# Shaping a minibinder against a Mucor PLAT domain-containing protein

The target is a PLAT domain-containing protein from Mucor, possibly represented here by a single domain. Its site combines strands bearing aromatic and aliphatic side chains with loops rich in polar and charged ones.

Target sequence: MPLNIPFQTYIQTMKSFWLYLLSTLVVSSQAFCIYNHTPDTAFFMRQMTMNTGGTYSSRFKNENFRPEEKDCCSYTNSDCNKSGGPGDIITIAFLGNYNGVDNDHWFTATLPAGGWLDLYGGGSTGEAVSVRGHEADGTLFSPEIQVDVKGILLT

Starting minibinder, 66 residues: PSAAERRKKRLEELKAKALTLVKDALQKAEYDKFVRDGKAAGTMWDLYKAFDRFMDAVDRDDLAKQ

This is the structural model for those sequences.
Amino acid sequence: MPLNIPFQTYIQTMKSFWLYLLSTLVVSSQAFCIYNHTPDTAFFMRQMTMNTGGTYSSRFKNENFRPEEKDCCSYTNSDCNKSGGPGDIITIAFLGNYNGVDNDHWFTATLPAGGWLDLYGGGSTGEAVSVRGHEADGTLFSPEIQVDVKGILLT
Amino acid sequence: PSAAERRKKRLEELKAKALTLVKDALQKAEYDKFVRDGKAAGTMWDLYKAFDRFMDAVDRDDLAKQ
């Protein structure tokens, strides 16, 4: 029996096992996430009071959420999701800025605490910023969008 | 009116509202900082950041007193 054959098969099996093992260690996020897929728009974003246990300073915020960035908060963090469950609907406010010029209006968008939002467009695209939402399992979710939140400073 | 003129009018309206919301705050140093930075803001982006920093400071102080 050639010693090379059992050793070579063993090494390839170990490599495959490790690759498989690494792939099975990917766990589902226990968070909501926001993704900025715009080419050149940054966002000021802040969670509103719906379904948060957090105070103004403790709930989810990003002052300069740039293109290609991702930002998340665990739904088990009561500051981001009061119940600890992934199905609660939370609301985030967004103000976009492109090259130092504000978008005309800020907007709010809803999502489940275990889901995510994807932001597209704006800036150099010539299109309005658009939002696509998903539930935790990847099912398409239709965010409730409110534009022209007039005179409201986030408190 | 132009888009720039609409944004400027909206900015000035938001500045006035922000000053109304902060005038009852008891934290004089943070109030003075917001009045300076908020009045100087050239975009809604700058105004929201200044207001947000003020509100964060007020909220952290309130938590520390509990």

All structures here are computed rather than measured, so read every effect on binding as a prediction. Each step alters the working design, the best binder so far.

## Step 1: T43->Y/M44->H/D56->I

Binder T43 lies in a loop, and M44 and D56 in helix 3. The starting design has no reliable placement on the target, so their partners are unknown. Put simply, the substitutions are predicted to make this binder stick less tightly. The variant also lacks a reliable placement, leaving the loss unexplained.

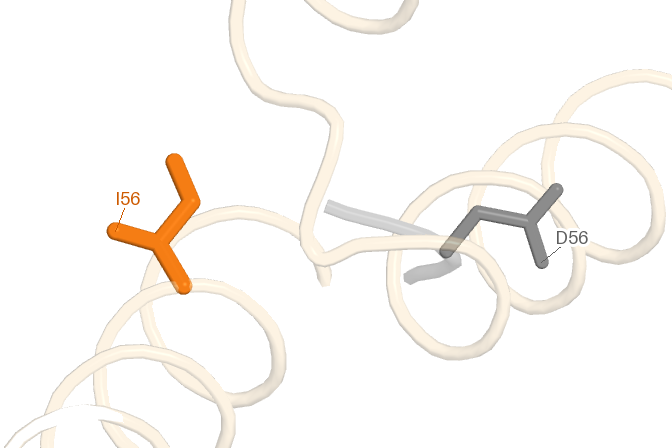
D56->I, with the old binder laid onto the new pose, the old side chain gray and the new orange; target residues, blue in other close-ups, are too distant to draw. Dashes in these pictures mark polar contacts in a single prediction; the text goes by what most predictions agree on, which may be fewer bonds.

## Step 2: W45->F/D56->T

Both binder positions sit in helix 3, without established contacts. Carrying the smaller ring and the neutral threonine, the binder is expected to bind about as well as the working design. Its docking remains uncertain, and neither substitution is kept.

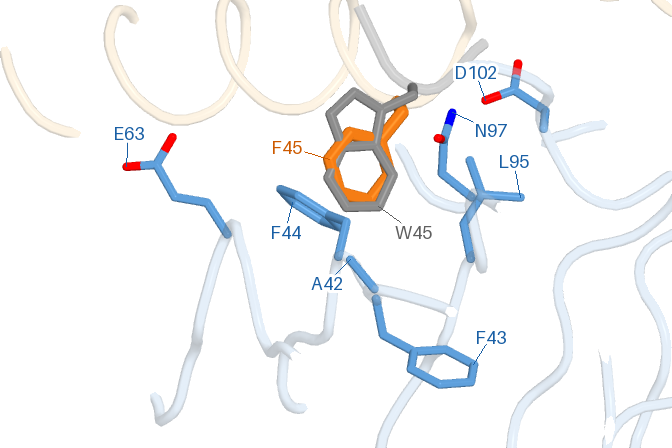
W45->F beside target A42, F43, F44 and N97.

## Step 3: L21->M/D59->T/R60->E

Binder L21 belongs to helix 1, and D59 and R60 to helix 3; none has a known partner. The computed verdict is reduced binding. No dependable complex emerges to show why.

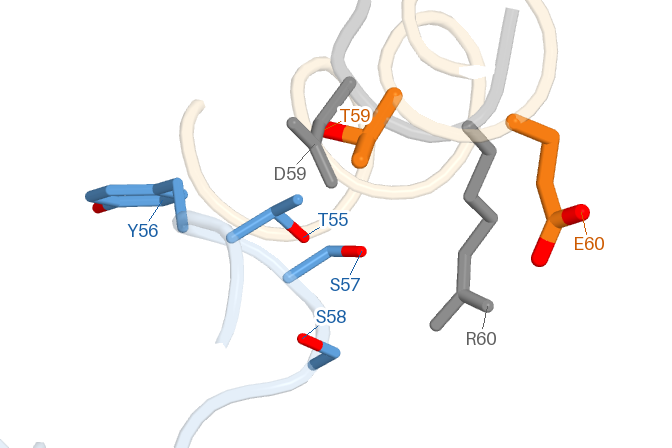
D59->T/R60->E near target T55, Y56, S57 and S58.

## Step 4: L14->A/L21->F/M55->D

Two leucines in binder helix 1 change size, and a methionine in helix 3 becomes acidic. Their original contacts are undefined. With these substitutions, the modelled complex seems more loosely bound. Disturbed helix packing is conceivable, but there are no trustworthy contacts to explain the result.

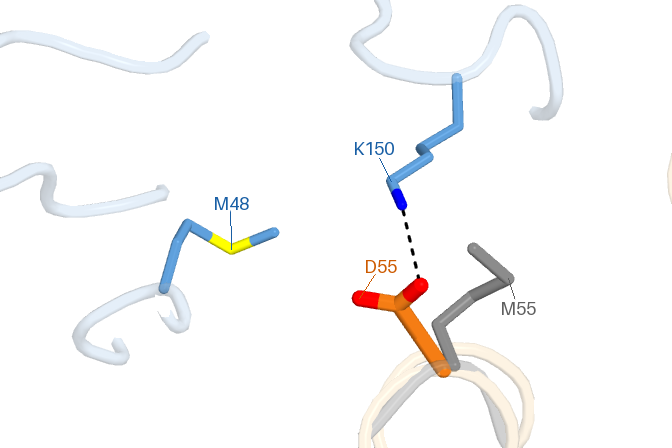
M55->D near target M48 and K150, with the old binder laid onto the new pose.

## Step 5: T43->Y/D59->L/L63->Y

Tyrosines enter the binder's loop and helix 3, and leucine replaces an acid in that helix, again at positions without known partners. Put simply, the prediction is a weaker hold on the target. The arrangement is too uncertain to interpret, and the starting sequence remains the working design.

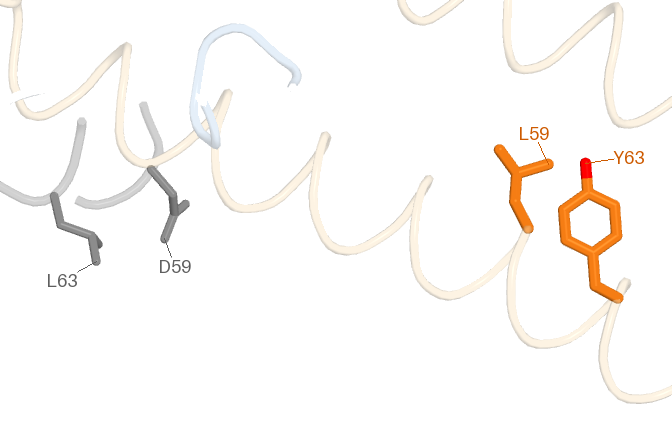
D59->L/L63->Y, with the old binder laid onto the new pose and no target residue near enough to draw.

## Step 6: D52->Q/D56->E

Two aspartates in binder helix 3, with no assigned contacts, give way to longer side chains, one neutral and one acidic. Carrying this pair, the binder is predicted to bind far better, and it becomes the working design.

A defined interface now appears. Binder Q52 rests against target F44 and R46 and hydrogen-bonds to R46 and E63. Binder E56 forms salt bridges with target R46 and K61, lies against Y56 and S57, and makes a backbone hydrogen bond with S57. Added reach and a different charge balance may suit this basic patch, although neither substitution can be credited alone.

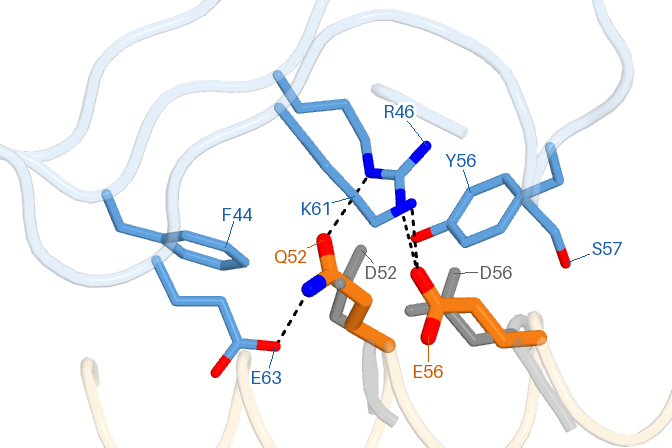
D52->Q/D56->E among target F44, R46, Y56, S57, K61 and E63.

## Step 7: W45->F/D46->E/Q52->D

In helix 3, binder W45 covers target A42, F43, F44 and N97, while binder Q52 engages target F44, R46 and E63. Binder D46 has no lasting contact. The predicted verdict is greatly reduced binding. The defined interface disappears, perhaps partly because phenylalanine covers less of the strand surface than tryptophan.

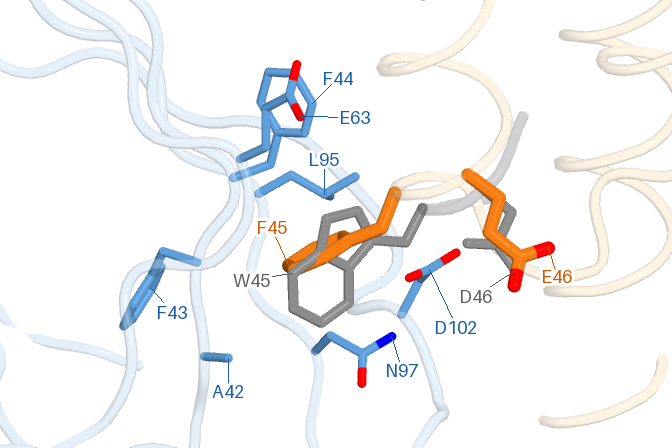
W45->F/D46->E beside target A42, F43, F44, E63 and N97.

## Step 8: P1->Q/W45->F/Q52->D

The same substitutions at the binder's interface residues W45 and Q52 now accompany one at P1, a terminal residue with no steady partner. With this set, the modelled complex seems much more loosely bound. Docking again becomes uncertain, which casts suspicion on the shared pair.

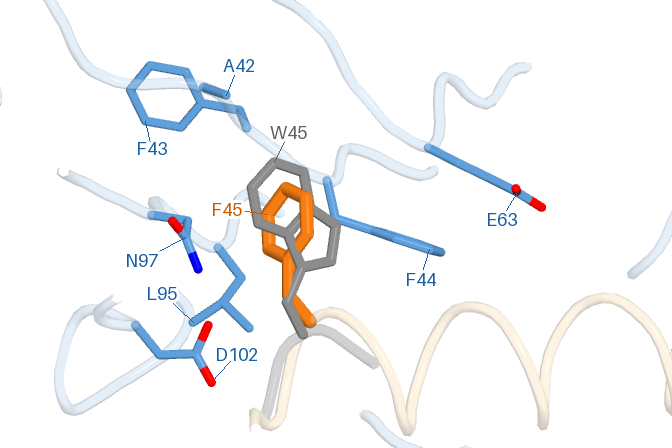
W45->F with target A42, F43, F44, L95 and N97.

## Step 9: E13->D/M44->D/Y48->H

Binder E13, in helix 1, only grazes target I152. Binder M44 lies along target D102, N103 and D104, with a backbone hydrogen bond to D102. Binder Y48, in helix 3, contacts target F44, L95, W106 and G151 and hydrogen-bonds to D104. Put simply, this variant is expected to stick far less tightly.

The binder shifts, and its D13 brushes target L154. Binder D44 keeps the backbone bond and meets target L95, but brings negative charge close to D102. Binder H48 retains only target F44 and W106. Binder R7 and R10 lose salt bridges to target D102 and D104, respectively, although binder R6 gains one to the latter. Repulsion and reduced aromatic packing probably contribute.

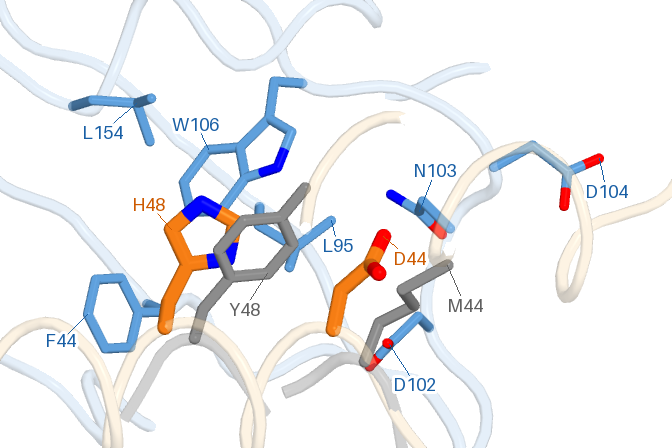
M44->D/Y48->H among target F44, L95, D102, D104 and W106.

## Step 10: W45->F/Q52->D

This pair alone alters the binder's tryptophan over the target strands and its glutamine beside target R46 and E63. Carrying it, the binder is predicted to bind far worse than the working design. No clear binding mode survives. The third substitutions in steps 7 and 8 are thus unnecessary for the loss, though these two remain unseparated.

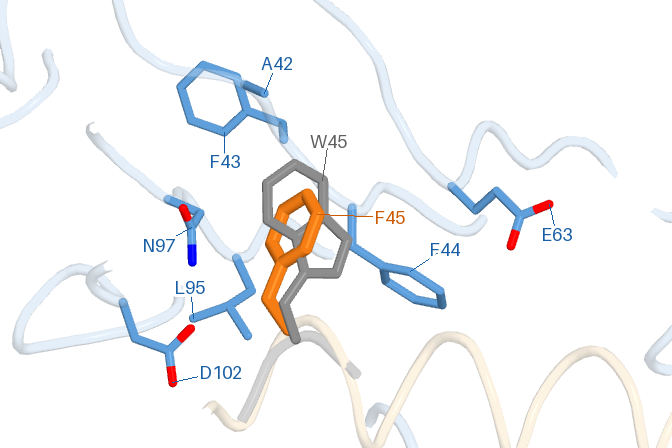
W45->F facing target A42, F43, F44 and N97.

## Step 11: W45->F/E56->T

Binder W45 covers the target strands, and binder E56 pairs with target R46 and K61. The computed verdict on replacing both is sharply reduced binding. The variant cannot be placed reliably, even with its Q52 intact. A smaller ring and the removal of salt bridges could both matter.

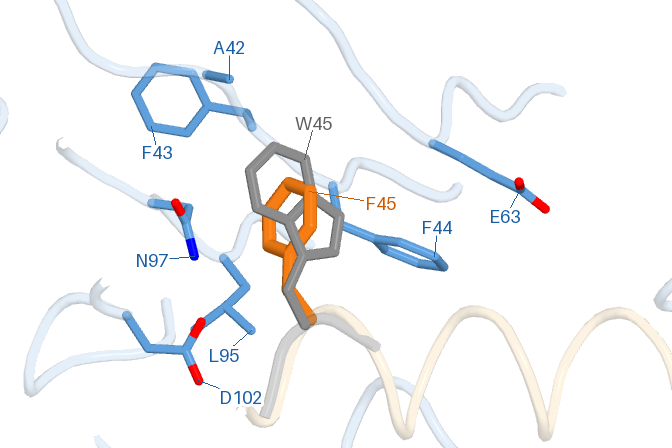
W45->F near target F43, F44, L95 and N97.

## Step 12: R10->L/E56->K

Binder R10, in helix 1, forms a salt bridge with target D104, as binder E56 does with target R46 and K61. With leucine and lysine instead, the modelled complex seems far more loosely bound. Its geometry is unresolved. Plausibly, leucine forfeits an attraction while lysine is repelled by the basic patch.

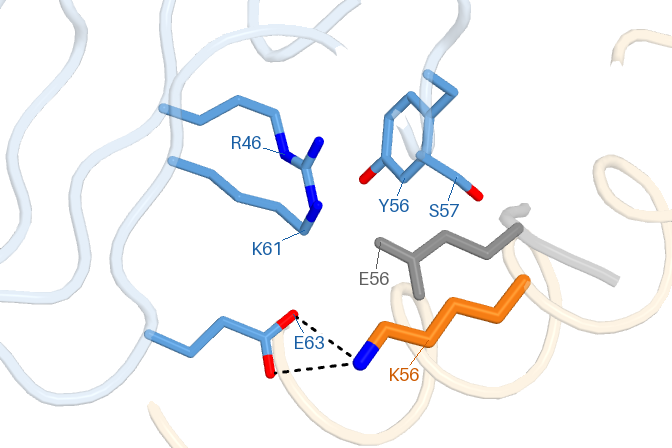
E56->K beside target R46, Y56, S57, K61 and E63.

## Step 13: Y48->F/E56->D/D59->A

Binder Y48 hydrogen-bonds to target D104, binder E56 reaches the basic patch, and binder D59 hydrogen-bonds to target T55 and S57 while touching Y56. Put simply, the substitutions are predicted to loosen the binder's hold greatly. No dependable interface remains. Removing a hydroxyl, shortening one acid and removing another probably weakens several polar attachments together.

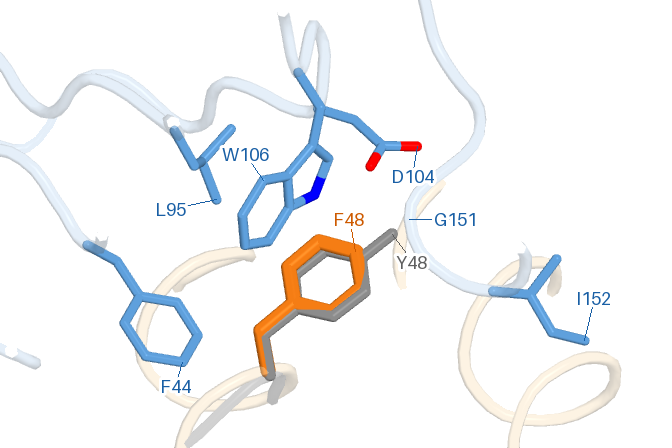
Y48->F near target F44, L95, D104 and W106, with the variant laid onto the earlier design's pose.

## Step 14: A25->P/Q52->D/E56->T

Binder A25, in helix 2, has no persistent target contact. Binder Q52 hydrogen-bonds to target R46 and E63, and binder E56 supplies the salt bridges to target R46 and K61. Carrying all three substitutions, the binder is predicted to bind better, and it becomes the working design.

Binder D52 takes over both salt bridges, rests against target F44 and Y56, and hydrogen-bonds to Y56. Binder T56 contacts target S57, while binder P25 still has no steady partner. Elsewhere, binder R10 gains packing against target K150, while binder K17, Y48 and F51 lose it against target I152, F44 and T155, respectively.

The acid seems able to serve the basic patch from either position. Yet the step 2 binder also has D52 and T56, without a predicted gain. It lacks W45 and P25, so either or both may matter.

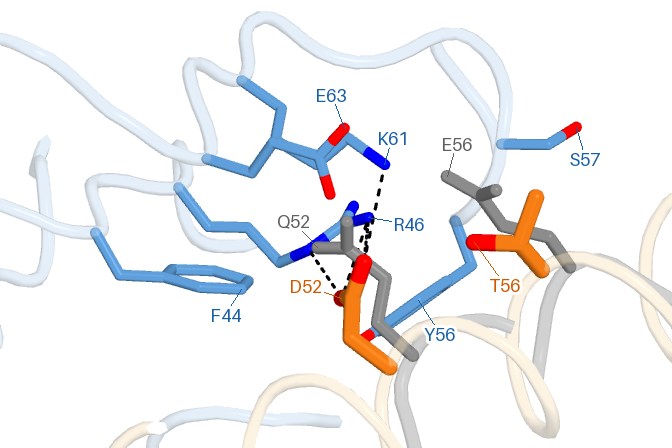
Q52->D/E56->T among target F44, R46, Y56, S57 and K61.

## Step 15: W45->R/Y48->E/D59->S

Binder W45 now spans target A42, F43, F44, N64, G96 and N97. Binder Y48 meets target L95, W106 and D104, and binder D59 holds the target loop from T55 to S57. The predicted verdict is severely reduced binding. The complex loses its defined arrangement, probably in part because charged side chains are poor replacements for rings on a largely nonpolar surface.

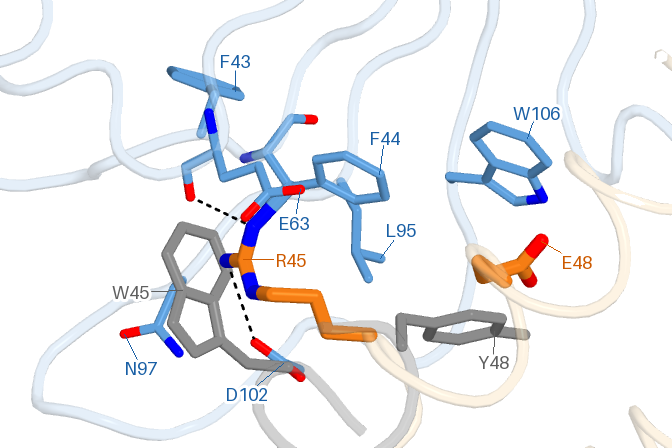
W45->R/Y48->E beside target F43, F44, L95, N97 and W106.

## Step 16: T43->I/M44->Y

Binder T43 only brushes target G100 and D102, while binder M44 lies along target D102 to D104. With these substitutions, the modelled complex seems about as tightly bound, so the working design stands.

Binder I43 sits more fully against target G100 and D102, and binder Y44 preserves methionine's contacts, including the backbone hydrogen bond. Binder Y48 gains packing against target D104, while binder A3 loses it against target D102. This edge apparently accepts extra bulk without a net benefit.

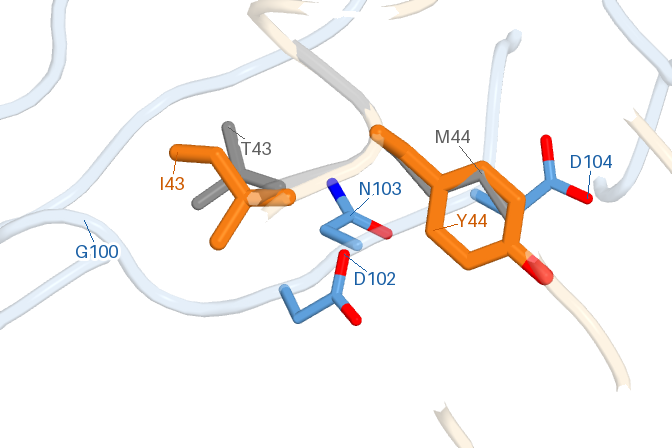
T43->I/M44->Y beside target G100, D102, N103 and D104.

## What this target wants from a binder

The best design comes from step 14 and is predicted to bind far better than the start. Because position 52 returns to aspartate, its net substitutions are A25->P/D56->T.

Final sequence: PSAAERRKKRLEELKAKALTLVKDPLQKAEYDKFVRDGKAAGTMWDLYKAFDRFMTAVDRDDLAKQ

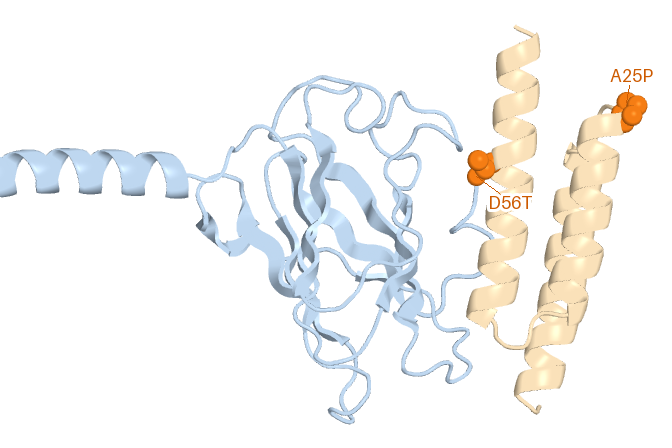
The final complex, with the target pale blue, the binder pale orange and side chains that differ from the start as orange spheres.

The predictions favor an interface carried by binder helix 3. They place a broad aromatic, W45, over the target strands, and Y48 where its ring meets target L95 and W106 and it can hydrogen-bond to D104. Substitutions always come in groups here, so individual preferences are inferences.

They also favor one acid facing target R46 and K61, paired with a neutral polar neighbor: binder D52 with T56, or E56 with Q52. Binder D59 supplies hydrogen bonds to target T55 and S57. Beside the acidic target loop around D102, an uncharged methionine or tyrosine fits binder position 44, and binder R7 offers a complementary charge.

The combinations to avoid, on these predictions, shrink or charge the binder's aromatics at 45 and 48, remove its acid at 59, or set like charges together, as with an acid at 44 or a lysine at 56.